# Side-chain changes in a minibinder against an Alkalicoccobacillus VOC family protein

An arginine on a surface loop offers a long, positively charged side chain at this site on the target, a VOC family protein from Alkalicoccobacillus. Leucines, a valine, a histidine, a lysine and several glutamates also lie in the site. The binder is a helical protein of 90 residues.

Target sequence (possibly one domain of the protein): MTIDWQKSGTHIGIAVHSIHNAKNFYMKKLGLTWIKEEVVLNQGVKIAFLKAGPIVIELIEPLRKDHTVSKFLHTNGEGIHHLALGVSNLKETMNNLVREGVSFVSNQVDVGADQAQIAFITPRQSHGVLLELCQKPSLEE

Starting binder: SRRRELERLARRYARGADELEDSDDAANMRRVARRAEKLLAKARNDEAVDVVFEYIRGEIERLAESDDPEARRIGRRLLEPRDDDDDDDR

Predicted structure:
């Protein structure tokens, strides 16, 4: 089985208490390019998209206190929440990975930023890293 | 209702933008108000409405900390408890 990995959808998600307060470090001190900001209603988060050359960073601020990102912040503080890997066909990829013994946090596809389809692999199989598989719509990046 | 309360807050926020006219803060406030209304139209339950509430509250808190004294004053006013003169739009 060969997964068609994509640059589109690949990013590092960083949990922060406040995107506003984080902007000074990432934009002004590091000089990262600000792409956009989005409220993802079904995930209860605000996300800022930044670019460091080929790398996309998502700063994630929770808008709900009882959501997974809020719980991450409570337990771990600010830091890398997940690594996302872009794929061309999420449902097909999930089905194939389940056959290979990979466990997902949920067997249902969810919707993330940019109308992307997303699913999370349990960190037990990925050395403690929360891995997201992310399929962006067919728009060019 | 919570939805109606949020709609009133978004309108008060947008009217605050009119007090600032052609500033960057005013443009951002109008953008936030339009986005809040669009998000609220998509909200299907009380949790989603609360997400939109937290979104606009966060923007008001940032306005209240603005370097522009007029923007800061408007933001602090929007944070104050409601009374009939400030946010009644019946």
């Amino acid at each position: 089985m060969t997964i068609d990995w994509q640059k589109s959808g690949t990013h590092i998600g960083i949990a922060v208490h406040s995107i506003h307060n984080a902007k000074n470090f990432y934009m002004k001190k590091l000089g990262l390019t600000w792409i956009k900001e989005e409220v993802v209603l079904n995930q209860g988060v605000k996300i800022a998209f930044l670019k460091a050359g080929p790398i996309v960073i998502e700063l994630i601020e929770p808008l709900r206190k009882d959501h997974t990102v809020s719980k991450f912040l409570h337990t771990n503080g600010e830091g890398i929440h997940h690594l996302a890997l872009g794929v061309s066909n999420l449902k097909e990829t999930m089905n194939n990975l389940v056959r290979e013994g990979v466990s997902f946090v949920s067997n249902q596809v969810d919707v993330g930023a940019d109308q992307a389809q997303i699913a999370f692999i349990t960190p037990r199989q990925s050395h403690g890293v929360l891995l997201e598989l992310c399929q962006k719509p067919s728009l060019e990046e | 209702s919570r939805r109606r309360e949020l709609e009133r807050l978004a309108r008060r926020y947008a009217r605050g933008a009119d007090e600032l006219e052609d500033s960057d803060d005013a443009a951002n406030m109008r953008r936030v108000a339009r986005r809040a209304e669009k998000l609220l139209a998509k909200a299907r339950n009380d949790e989603a409405v609360d997400v939109v509430f937290e979104y606009i509250r966060g923007e008001i808190e940032r306005l209240a900390e603005s370097d522009d004294p007029e923007a800061r004053r408007i933001g602090r006013r929007l944070l104050e408890p409601r009374d009939d003169d400030d946010d009644d739009d019946r």

All structures and outcomes are computed, and none has been measured in a laboratory. Each variant is made from, and compared with, the best design so far, called the template. Changes always refer to the binder, whose second and third helices face the site.

## L39E, E47K and E54Y

With L39E, E47K and E54Y, computed binding goes down sharply. In the starting design, L39 on helix 2 rests against target V39, while on helix 3 E47 forms a salt bridge with target R64 and E54 lies against target L63. The variant has no reliable pose. Placing a charge against valine and a lysine beside arginine could each be costly.

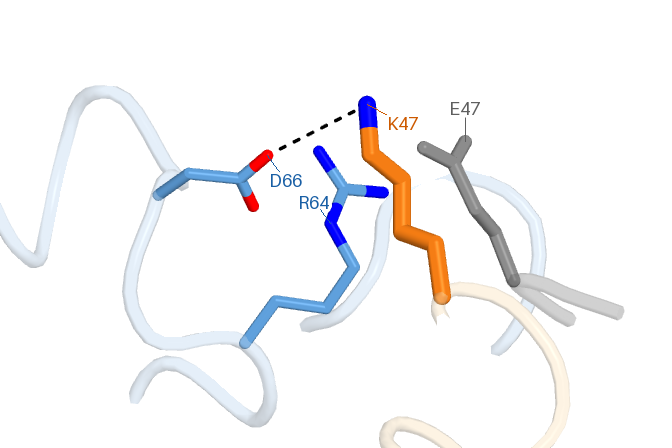
E47K near target R64 and D66, with the old side chain gray, the new one orange and target residues blue. These views use one predicted model apiece and draw its polar contacts as dashes; a bond that most other predictions lack is treated as absent in the text.

## Y55I and R62T

The variant carrying Y55I and R62T is predicted to bind far more weakly. On helix 3 of the template, Y55 covers target V39 and K46, and R62 meets target H20. No dependable complex emerges. Isoleucine may lack the reach of the tyrosine ring, and both new residues are β-branched, which tends to suit helices less well.

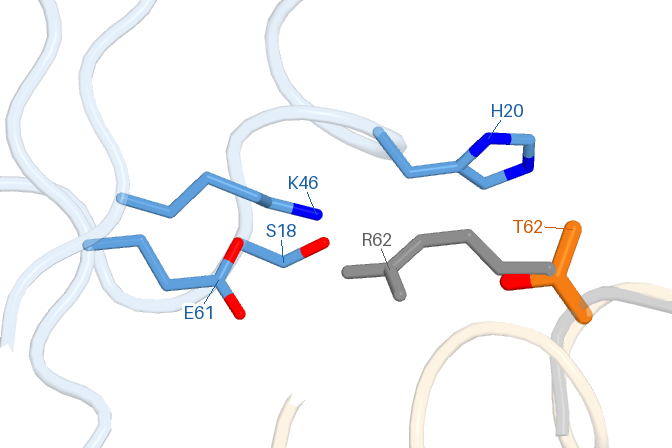
R62T, laid onto the earlier pose, with target S18, H20, K46 and E61.

## E47Q and E54D

Combining E47Q with E54D underperforms badly in silico, and the binder's placement becomes uncertain. Glutamine removes the charge that pairs with target R64. Aspartate offers less hydrocarbon than glutamate to target L63 and is a poorer helix former. Either could contribute.

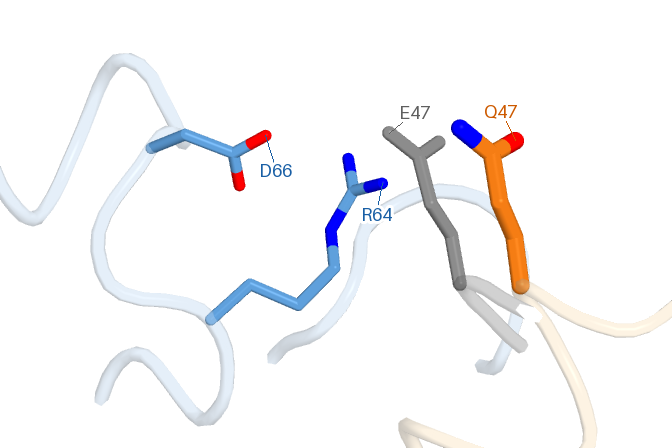
E47Q with target R64 and D66.

## E54G, G58S and R62N

E54G, G58S and R62N together raise computed binding, and this variant becomes the template. G58, on helix 3, has no stable target contact, whereas S58 hydrogen-bonds to target K46 and E61. N62 keeps the contact with target H20 without placing a positive charge near target K46, and G54 only grazes target L63. The new hydrogen bonds and reduced repulsion plausibly outweigh the lost packing, though no change is isolated.

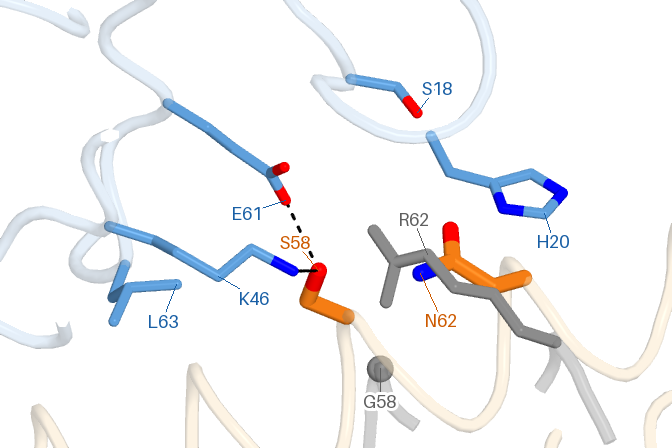
R62N and G58S with target S18, H20, K46, E61 and L63.

## Y55F and E59F

After Y55F and E59F, predicted binding is much weaker. F55 still lies against target V39 and K46. E59, on helix 3, forms a salt bridge with target K46 despite the nearby negative charge of target E37, but F59 makes no lasting contact. Loss of that bridge is the most visible explanation, although the tyrosine hydroxyl may also matter.

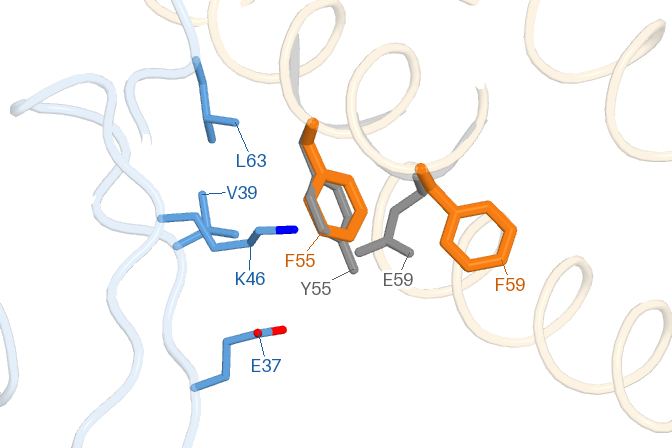
Y55F and E59F with target E37, V39, K46 and L63.

## D50A and E59A

Computed binding goes down with D50A and E59A. D50, on helix 3, only brushes target L63 and R64, and A50 retains a slight touch on L63. A59 loses the salt bridge to target K46. This suggests that the bridge is worth more than relief from repulsion by target E37.

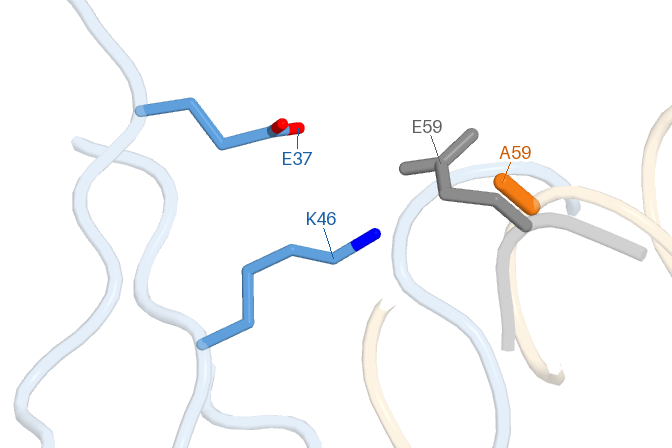
E59A with target E37 and K46.

## L39N and V51P

The L39N and V51P variant underperforms the template by a wide margin in silico. V51 sits on helix 3 amid target L41, G44, L63 and R64. Proline probably distorts the helix at this central contact, while asparagine puts a polar group against target V39. The prediction does not settle on a pose.

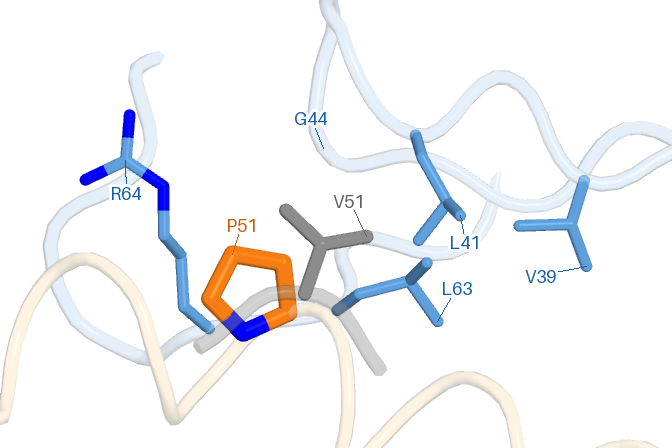
V51P with target V39, L41, G44, L63 and R64.

## K42Y, E47Q and E65N

K42Y, E47Q and E65N bring a large fall in computed binding. On helix 2, Y42 touches target L41 as lightly as K42 does. Q47 still lies along target R64 but forms no salt bridge, and N65 on helix 3 loses the hydrogen bond that E65 makes to target N21. The two lost polar interactions are the likely cost.

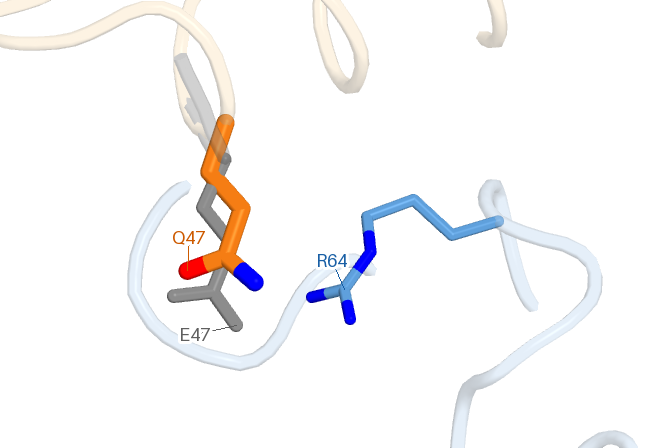
E47Q with target R64.

## D50Y and G54W

With D50Y and G54W, the binder is predicted to bind much more weakly. Both aromatic rings merely graze target L63, as the smaller residues do, and the faint contact between position 50 and target R64 disappears. The added bulk gains no packing, but the contacts do not explain so large a drop.

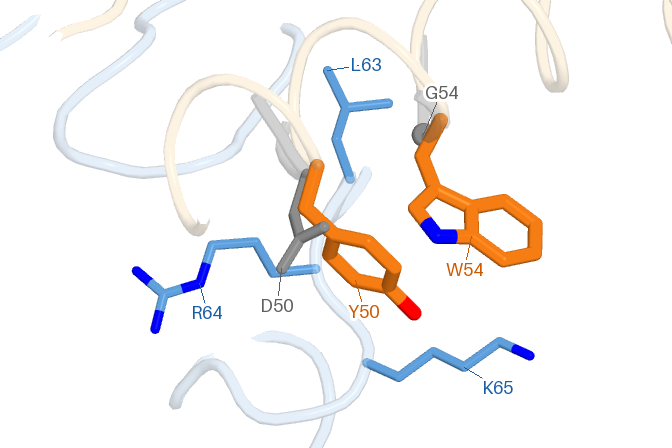
D50Y and G54W with target L63, R64 and K65.

## E37A, G54E and N62R

The combination of E37A, G54E and N62R underperforms in silico. Binder position 37, on helix 2, has no regular target contact before or after. E54 regains its packing on target L63 and R62 still meets target H20, but S58 loses its hydrogen bond to target E61. The longer side chains flanking the serine may keep it from its partner.

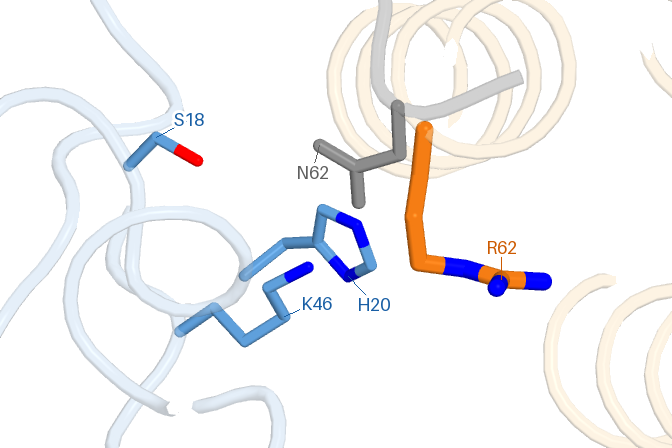
N62R with target S18, H20 and K46.

## V51N, G54E and Y55H

Computed binding drops steeply with V51N, G54E and Y55H, and no trustworthy pose remains. Asparagine puts an amide into the valine's place between target L41 and L63. Histidine offers a smaller, more polar ring to target V39 and K46, and glutamate again adds bulk near target L63. Weakened hydrophobic packing is a reasonable inference.

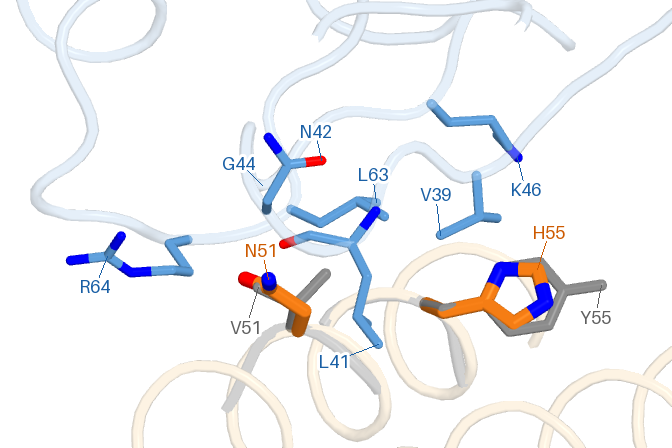
V51N and Y55H, laid onto the earlier pose, with target V39, L41, N42, G44, K46, L63 and R64.

## R35E and L39F

R35E with L39F gives far weaker predicted binding and leaves the pose unresolved. In the template, R35 on helix 2 lightly touches target E37, so a glutamate here could be repelled. Phenylalanine remains hydrophobic, but its rigid ring may not fit where leucine meets target V39.

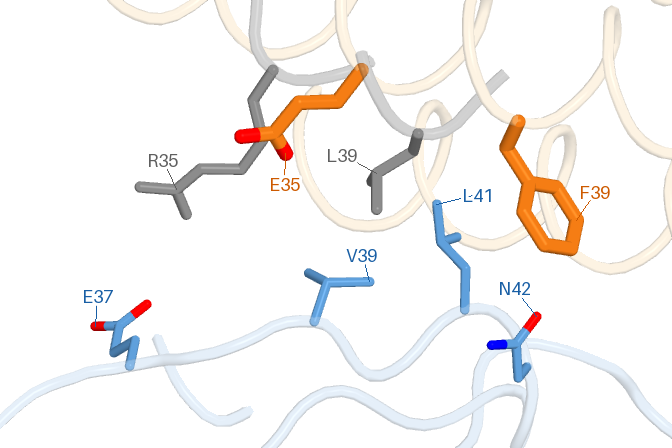
L39F and R35E with target E37, V39, L41 and N42.

## E7R and R35Y

The variant with E7R and R35Y outperforms the template in silico and replaces it. In place of the arginine's glancing contact with target E37, Y35 lies against target V39 and hydrogen-bonds to its backbone. Tyrosine suits an exposed strand because it offers both a flat surface and a hydroxyl. Position 7, on helix 1, has no steady contact in either form, so Y35 is the likelier source of the gain.

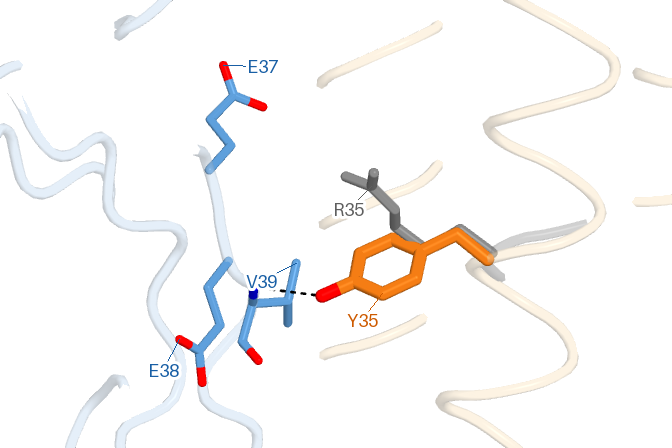
R35Y with target E37, E38 and V39.

## E47D and D86E

E47D and D86E leave computed binding essentially unchanged, and the template is retained. D47 preserves both the packing and the salt bridge with target R64, while loop position 86 stays out of contact. Charge appears to matter more than length at position 47, perhaps because the flexible arginine can adjust.

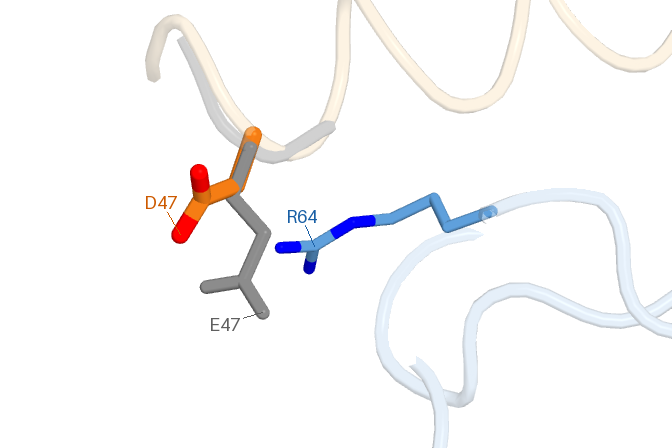
E47D with target R64.

## A43M and N62R

Introducing A43M and N62R lowers computed binding greatly. In the binder's loop, M43 adds only a faint contact with target N42 to the one alanine has with target L41. R62 keeps target H20 but approaches the positive target K23. Elsewhere, D50 replaces E47 in packing on target R64, and binder E61 comes close to target E61. The two like-charge pairs may account for the loss.

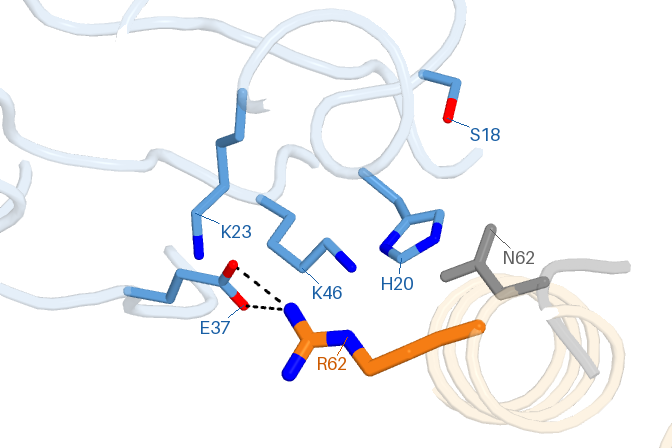
N62R with target S18, H20, K23, E37 and K46.

## E37L and A48Q

With E37L and A48Q, the design is predicted to bind more tightly and becomes the template. A48, on helix 3, scarcely reaches target L41, whereas Q48 is long enough to lie against it. Binder L37, like the glutamate it replaces, makes no persistent contact. The new packing is the likelier cause, although leucine could help indirectly by stabilizing helix 2.

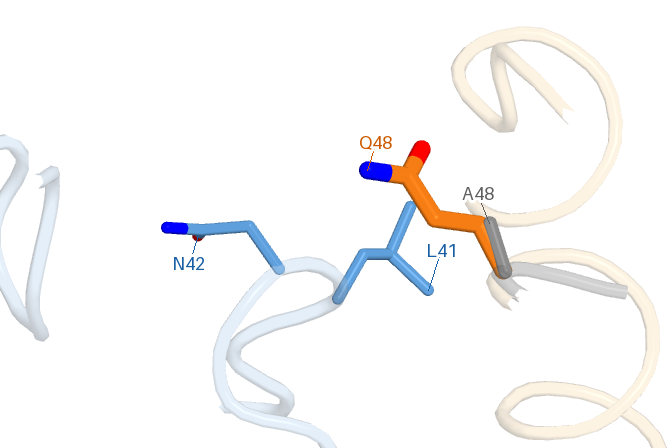
A48Q with target L41 and N42.

## L39I and E47I

The pair L39I and E47I underperforms severely in silico, with no credible placement on the target. L39 in this template contacts both target V39 and L41, and isoleucine's different branching may spoil that fit. I47 also cannot form a salt bridge with target R64, so the loss cannot be assigned to shape alone.

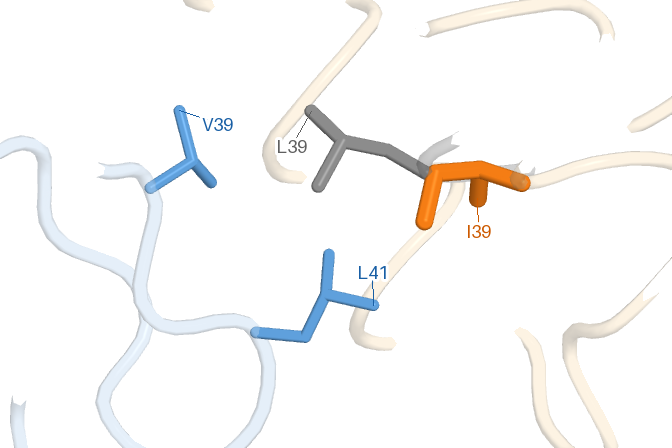
L39I, laid onto the earlier pose, with target V39 and L41.

## Q48N and E59F

Computed binding goes down heavily with Q48N and E59F. N48 trades packing on target L41 for a hydrogen bond to its backbone, and F59 only skims target K46, with no salt bridge. The binder shifts, Y35 loses both interactions with target V39, and L39 leaves target L41. One new hydrogen bond apparently cannot offset these losses.

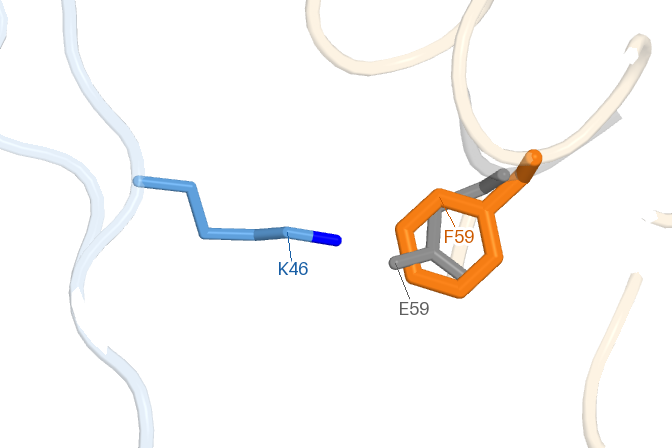
E59F with target K46.

## V51R, G54S and Y55F

V51R, G54S and Y55F yield a variant predicted to bind far more weakly, whose pose is uncertain. Arginine brings bulk and positive charge to the valine's place beside target L41, L63 and R64. This seems more disruptive than a serine near target L63, or than F55, which keeps the ring contacts in an earlier variant, but the effects are not separated.

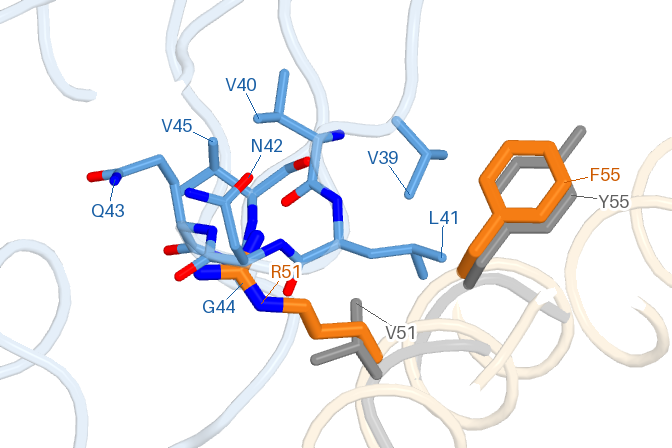
V51R and Y55F, laid onto the earlier pose, with target V39, V40, L41, N42, Q43, G44 and V45.

## The final design

The best design is the template obtained with E37L and A48Q, which also carries E7R, R35Y, E54G, G58S and R62N. It is predicted to bind far more tightly than the starting design, with a confidently modelled interface.

Final binder: SRRRELRRLARRYARGADELEDSDDAANMRRVARYALKLLAKARNDEQVDVVFGYIRSEIENLAESDDPEARRIGRRLLEPRDDDDDDDR

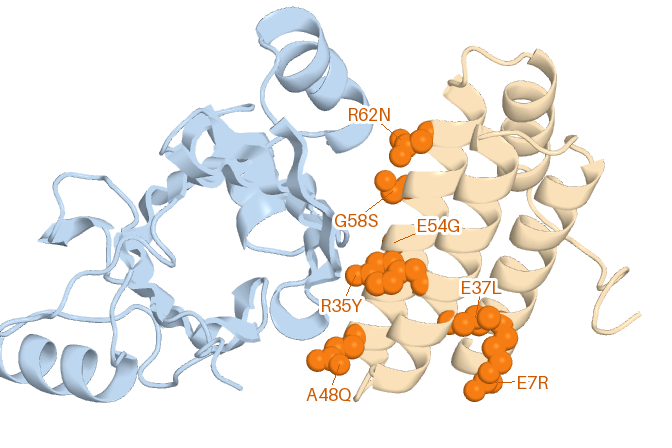
The final complex, with the target pale blue, the binder pale orange and side chains that differ from the start as orange spheres.

## What the target wants from a binder

The predictions favor close packing on target V39, L41 and L63. Binder V51 supplies a compact hydrophobic center, with L39 against target V39 and L41, Y55 across target V39 and K46, and Q48 reaching target L41. Y35 extends this surface and adds a hydrogen bond to the backbone of target V39.

Around that center, the predictions favor an acid at binder position 47 for target R64, either glutamate or aspartate, and a glutamate at 59 for target K46. Smaller residues suit the neighboring stretch of helix 3: glycine at 54, serine at 58 to hydrogen-bond with target E61, and neutral asparagine at 62 against target H20.

Variants fare worse in silico when they remove either salt bridge, replace L39, V51 or Y55, put aromatic bulk at 50 and 54, or return arginine to 62 near the target's lysines. Because every variant combines changes, these preferences are inferred from recurring patterns and are not established for any position alone.